# Fitting a minibinder to a DUF4911 protein

The surface to be covered on the target, a bacterial DUF4911 domain-containing protein, is mostly helical. It mixes leucine, isoleucine and aromatic side chains with acidic and basic ones. The binder is an 83-residue minibinder.

Target sequence: MYYSETIQKIYRMDRHKIHLLRFILEGYDGMAMARTLDPKKGRVIIHIAPGCEDDIEMLIKDLSKEIMIAQES

Starting binder: SSRRSSLLYMLAERVKRLVEKYGEYYKDPKAKKFLELILSFVEEIAKKKKEISARNLFRILVLAESTEDKEVFLKKVREILSQ

The structures and binding outcomes here are all computed predictions, with no measurements behind them. Each trial edits the template, meaning the best design so far. Residues belong to the binder unless marked as the target's.

## L61W and E65Y

Q: True or false: L61W with E65Y strengthens binding.

A: False; predicted binding gets far weaker. In the template, L61 on helix 3 rests against target L20, F23 and I24, while E65 hydrogen-bonds to target H19. The variant cannot be placed reliably, but two bulky rings may crowd this patch.

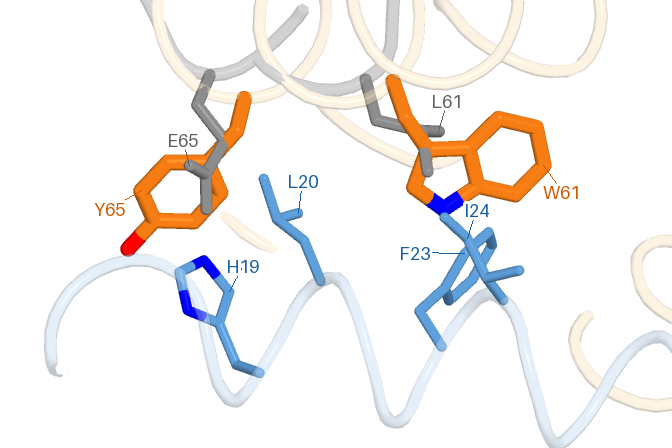
L61W and E65Y overlaid on the template's pose, with old side chains gray, new ones orange and target H19, L20, F23 and I24 blue. These views use one predicted model apiece and draw its polar contacts as dashes; the description keeps to bonds found in a majority of the models.

## L7I, E13Q, R14M and Y22V

Q: Are these four edits likely to harm binding?

A: No, they are likely beneficial, and all enter the template. The binder shifts, and position 14 on helix 1 leaves target G27 and D29 for target F23, a natural partner for methionine. Q13 reaches target D29, V22 loses the tyrosine's contact with target E26, and I7 has no steady partner. No single edit can take the credit.

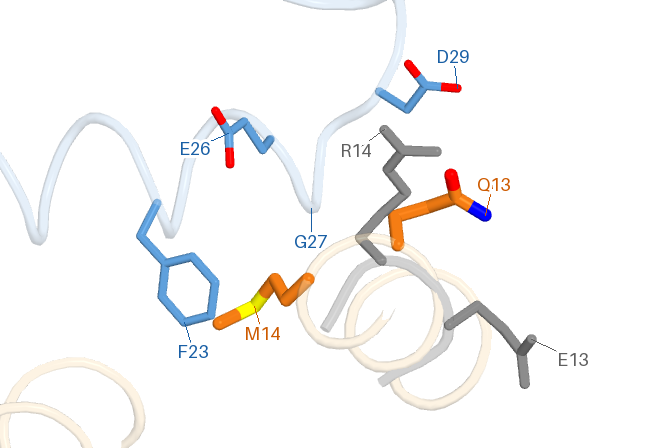
R14M and E13Q near target F23, E26, G27 and D29, with the old binder overlaid on the new pose.

## R17A, S53A, L57M and R59N

Q: Does this variant bind the target more tightly than the template?

A: No; predicted binding is far weaker. The template's R17 forms a salt bridge with target E26, while S53, L57 and R59 lie by target D62, I24 and E66 respectively. Removing two positive charges facing acidic residues may hurt, though no dependable pose shows this.

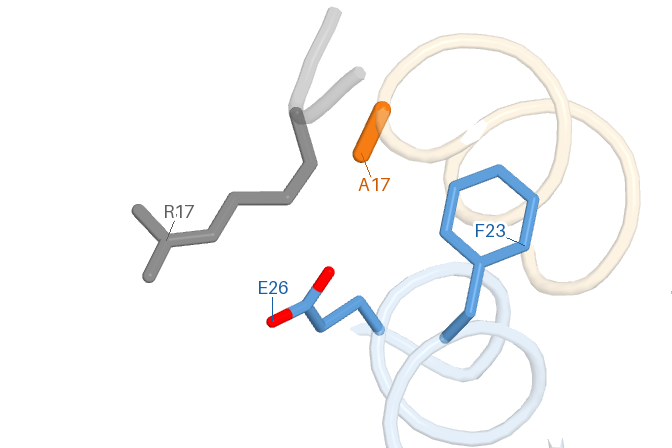
R17A near target F23 and E26, overlaid on the template's pose.

## F34I, R55H, F58E and L61A

Q: How do these edits affect binding?

A: Negatively, by a large predicted margin, leaving the pose uncertain. The template's F58 nestles among target K17, L20, I24, L63 and I67, a largely oily site that probably suits glutamate poorly. The other edits shrink two hydrophobic contact residues and remove the arginine paired with target E66.

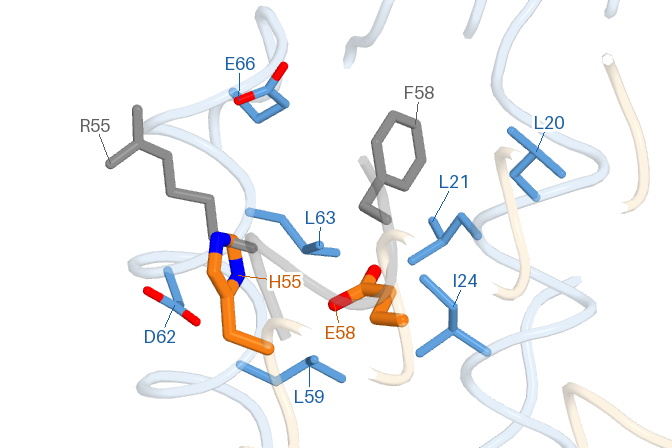
F58E and R55H near target L20, I24, D62, L63 and E66, overlaid on the template's pose.

## R3A, R17M, R55A and R59N

Q: True or false: replacing these four arginines strengthens binding.

A: False; modelled binding weakens. Position 3 lets go of target M31, and positions 17 and 55 lose salt bridges to target E26 and E66. M17 gains target F23 and N59 hydrogen-bonds to target E66, apparently without making up the loss.

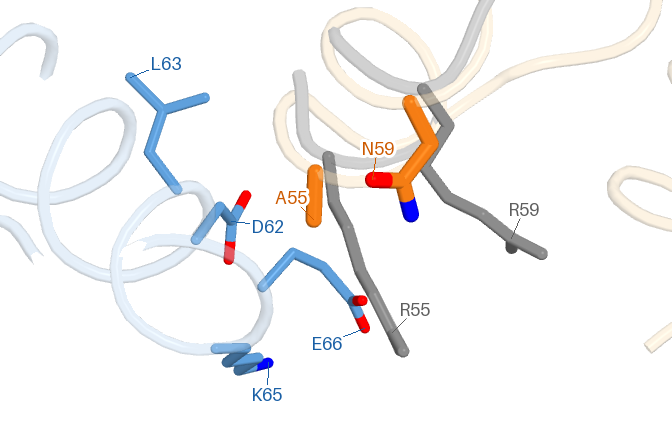
R55A and R59N near target D62, L63, K65 and E66.

## M14F, L18F, R55S and E65A

Q: Is this combination likely to harm binding?

A: Yes, it is likely very harmful, and no trustworthy pose emerges. M14 and L18 both touch target F23, where two new rings might compete for room. The shortened side chains at 55 and 65 cannot keep the salt bridge to target E66 or the hydrogen bond to target H19.

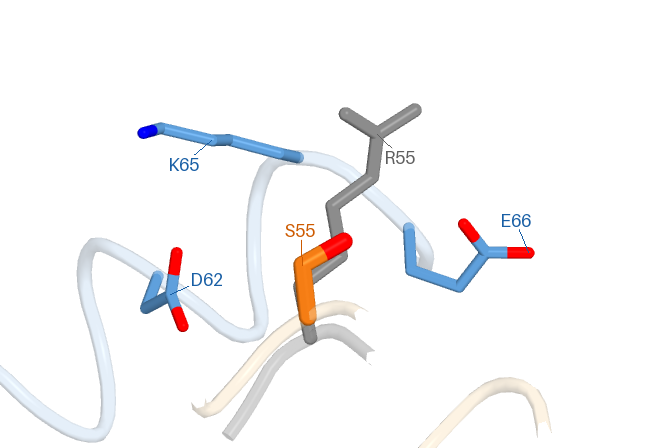
R55S near target D62, K65 and E66, overlaid on the template's pose.

## F41M and V62S

Q: Does the F41M, V62S variant bind more tightly than the template?

A: No, predicted binding is essentially unchanged, so the template stays. Position 41 has no steady target contact either way. V62 leans on target K17, whereas serine only grazes target K17 and L20, suggesting that this contact matters little.

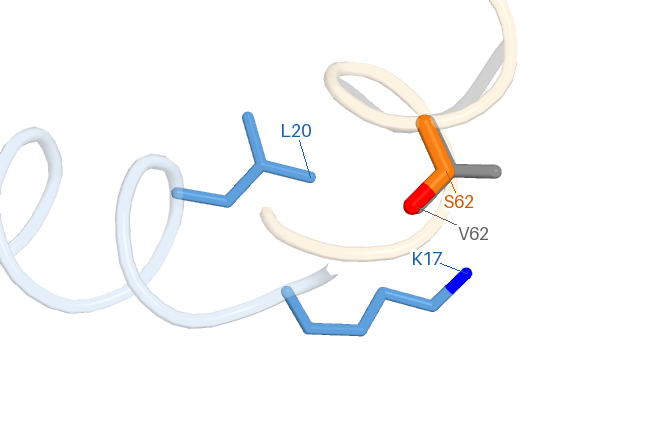
V62S beside target K17 and L20.

## M10E and R59S

Q: What is the effect of M10E with R59S?

A: Negative, and strongly so in the prediction. M10 lies against target G27 and Y28, and R59 against target E66. The variant has no reliable pose, but lost packing and a more negative charge near an acidic surface are plausible causes.

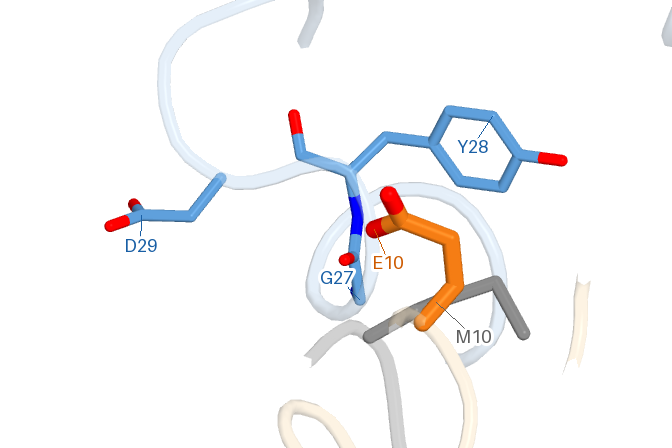
M10E beside target G27, Y28 and D29.

## I45K and L61F

Q: True or false: I45K with L61F strengthens binding.

A: False; computed binding is much weaker, with no settled pose. L61 touches target L20 and I24, while I45 on helix 2 has no steady target contact. Either the ring fits badly or the lysine disturbs the binder's own fold; this pair alone cannot say which.

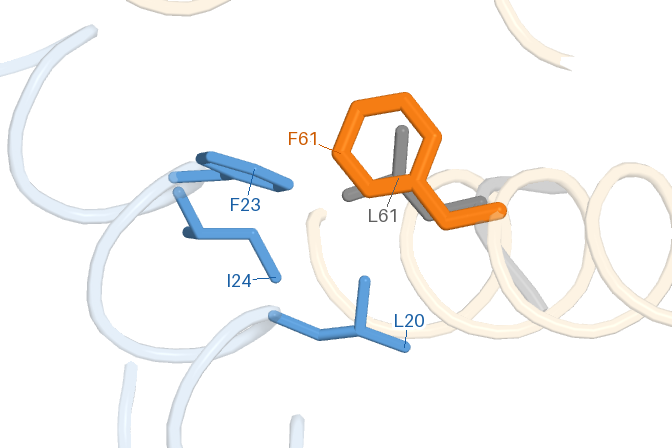
L61F beside target L20, F23 and I24.

## S2N and L11S

Q: Are S2N and L11S likely to harm binding?

A: No, they are likely beneficial, and both are carried forward. Neither position holds the target steadily before or after, so the effect seems indirect. The binder shifts, and I7 gains packing with target Y28 and M31, plus a backbone hydrogen bond to that tyrosine. Meanwhile Q13 and R17 lose their contacts, and A54 its hydrogen bond to target D62.

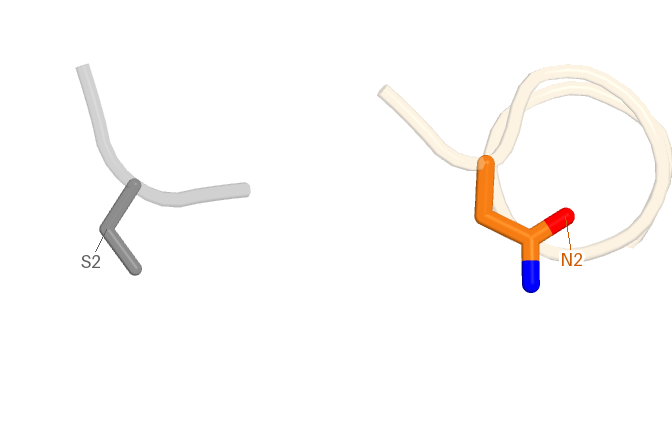
S2N, with the old binder overlaid on the new pose and no target residue close enough to draw.

## I7L and K21R

Q: Does the I7L, K21R variant bind more tightly than the template?

A: No; predicted binding is weaker. I7 touches target Y28, M31, D55 and M58, but leucine keeps only the last. R21 gains a salt bridge to target E26, so the likelier culprit is the loss of isoleucine's particular shape.

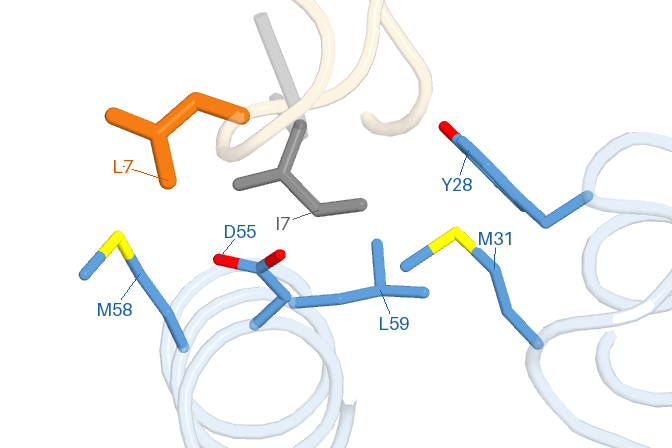
I7L among target Y28, M31, D55, M58 and L59.

## I7L, L18M, R55N and F58N

Q: What do these edits do to binding?

A: Harm, with a large predicted loss and no dependable pose. Asparagine can replace neither F58's broad contact with target K17, L20, I24 and I67 nor R55's salt bridge, now to target D62. I7 and L18, which meet target Y28 and F23 respectively, change too, so the blame may be shared.

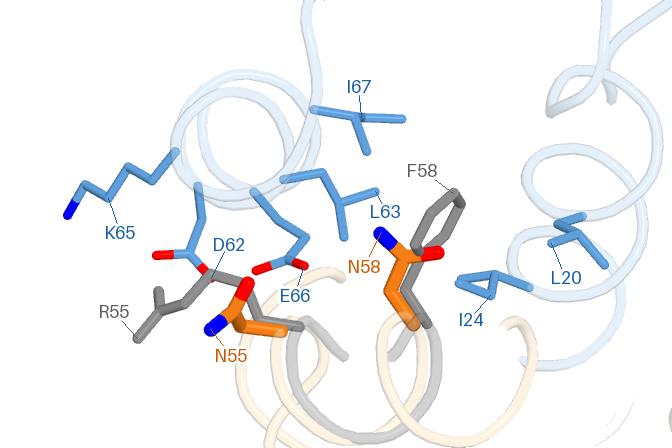
F58N and R55N near target L20, I24, D62, E66 and I67, overlaid on the template's pose.

## L61D

Q: True or false: L61D strengthens binding.

A: False; modelled binding gets weaker. Aspartate keeps contact with target L20 and forms a salt bridge with target K17, but gives up target I24. The new charge pair probably does not repay the cost of putting a carboxylate by an oily patch.

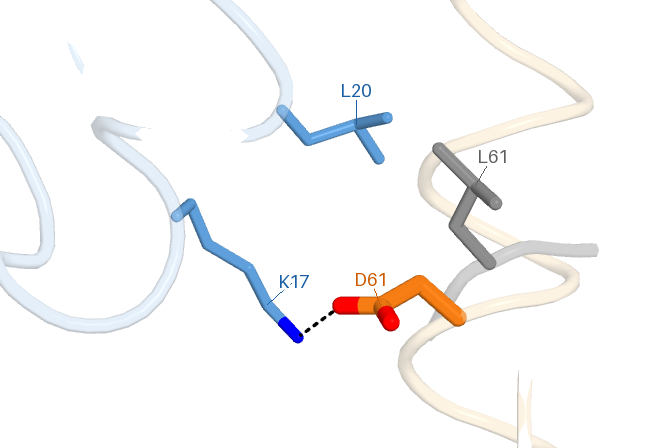
L61D near target K17 and L20, with the old binder overlaid on the new pose.

## L61F

Q: Is L61F alone likely to harm binding?

A: No, it is likely beneficial, and it joins the template. Phenylalanine keeps target L20 and I24 and adds target F23, plausibly covering the hydrophobic patch more fully. Y26 also reaches target F23, and F58 trades target I24 for target L63. This points to I45K as the earlier problem, although the template has changed since.

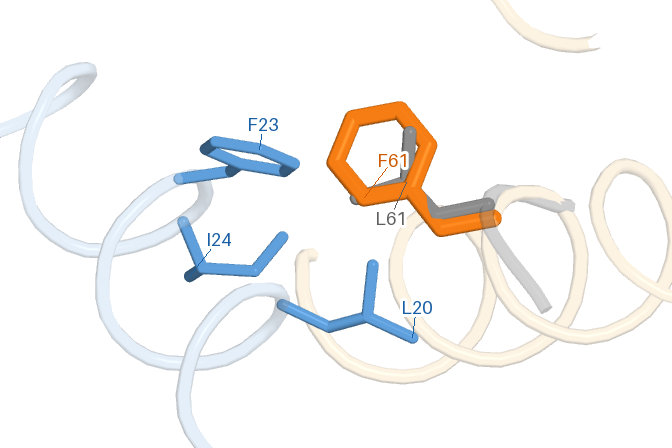
L61F beside target L20, F23 and I24.

## L18R, F34I, F58A and E65K

Q: Does this variant hold the target more tightly than the template?

A: No; predicted binding is far weaker. A58 barely reaches the site its ring filled, I34 loses target F23, and K65 lacks the hydrogen bond to target H19. R18 gains a salt bridge to target E26, seemingly too little to compensate.

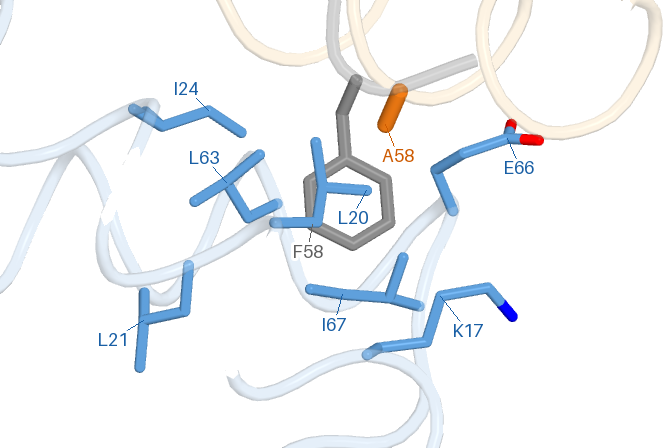
F58A among target K17, L20, I24, L63, E66 and I67.

## K16A

Q: What is the effect of K16A on binding?

A: Neutral, by prediction, so the edit is not kept. Neither side chain at this helix 1 position engages the target steadily. The salt bridge from K21 to target E26 disappears at no evident cost.

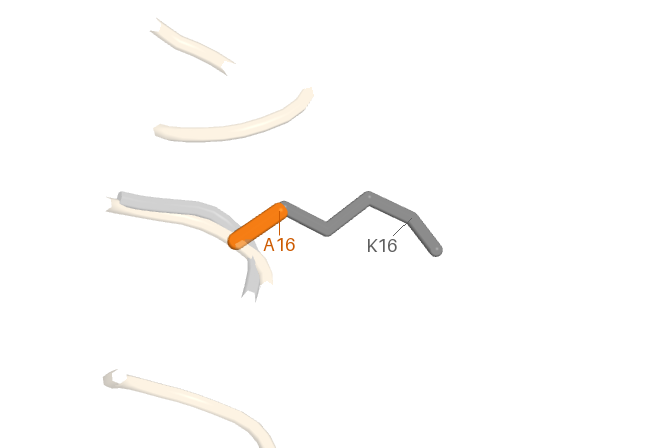
K16A, with no target residue close enough to draw.

## I60A and E68K

Q: True or false: I60A with E68K strengthens binding.

A: False; computed binding is essentially unchanged, and the template stays. Neither position has a steady target partner before or after. Elsewhere M14 gains target Y28, while F34 loses target F23 and F58 loses target K17.

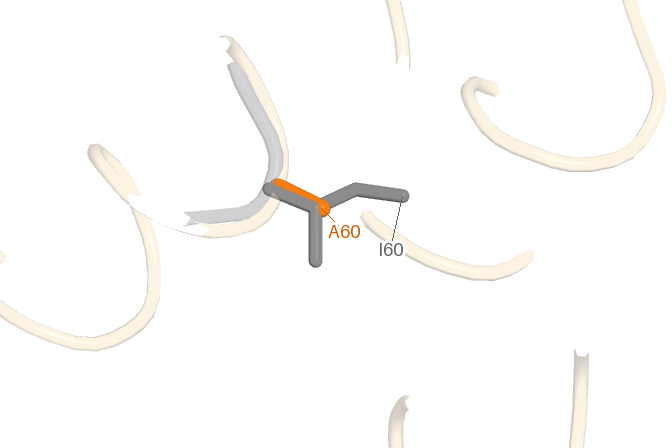
I60A, with no target residue near enough to show.

## R17A, L18V, L57R and E65Q

Q: Is this set of edits likely to harm binding?

A: Yes, it is likely very harmful. Position 57 swaps hydrophobic contact with target I24 for a hydrogen bond to target Y28, and Q65 keeps its bond to target H19 but loses target L20. V18 retains target F23 and E26, and position 17 stays unengaged. Lost packing may contribute, but the contacts do not fully explain so large a drop.

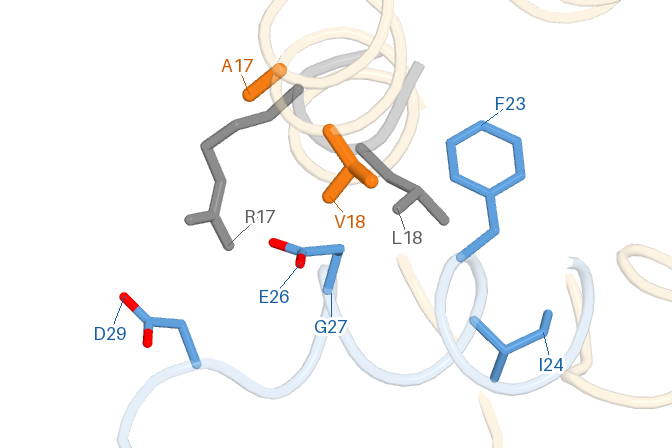
L18V and R17A near target F23, I24, E26, G27 and D29.

## The final design and what the target wants

The best design carries S2N, L7I, L11S, E13Q, R14M, Y22V and L61F. It is predicted to bind far better than the start, with a confidently modelled interface.

Final binder: SNRRSSILYMSAQMVKRLVEKVGEYYKDPKAKKFLELILSFVEEIAKKKKEISARNLFRIFVLAESTEDKEVFLKKVREILSQ

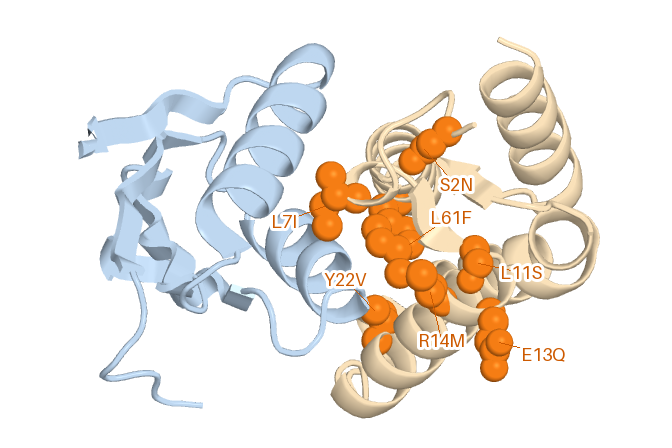
The final complex, with the target pale blue, the binder pale orange and side chains that differ from the start as orange spheres.

The predictions favor a hydrophobic center on helix 3, with L57, F58 and F61 covering target L20, F23, I24, L63 and I67. The evidence is cleanest at position 61, where single edits place phenylalanine above leucine and aspartate below it. Around this center, L18, V22, Y26 and F34 surround target F23, while I7, L8 and M10 extend the interface over target Y28, M31 and M58. Isoleucine appears preferable to leucine at position 7.

At the rim, the predictions favor arginines at 55 and 59 facing target D62 and E66, and glutamate at 65 for target H19, though that evidence comes from combined edits. They argue against shrinking or charging the hydrophobic center, stripping the rim's arginines, or adding several bulky rings at once. A new salt bridge is no predicted substitute for lost hydrophobic packing.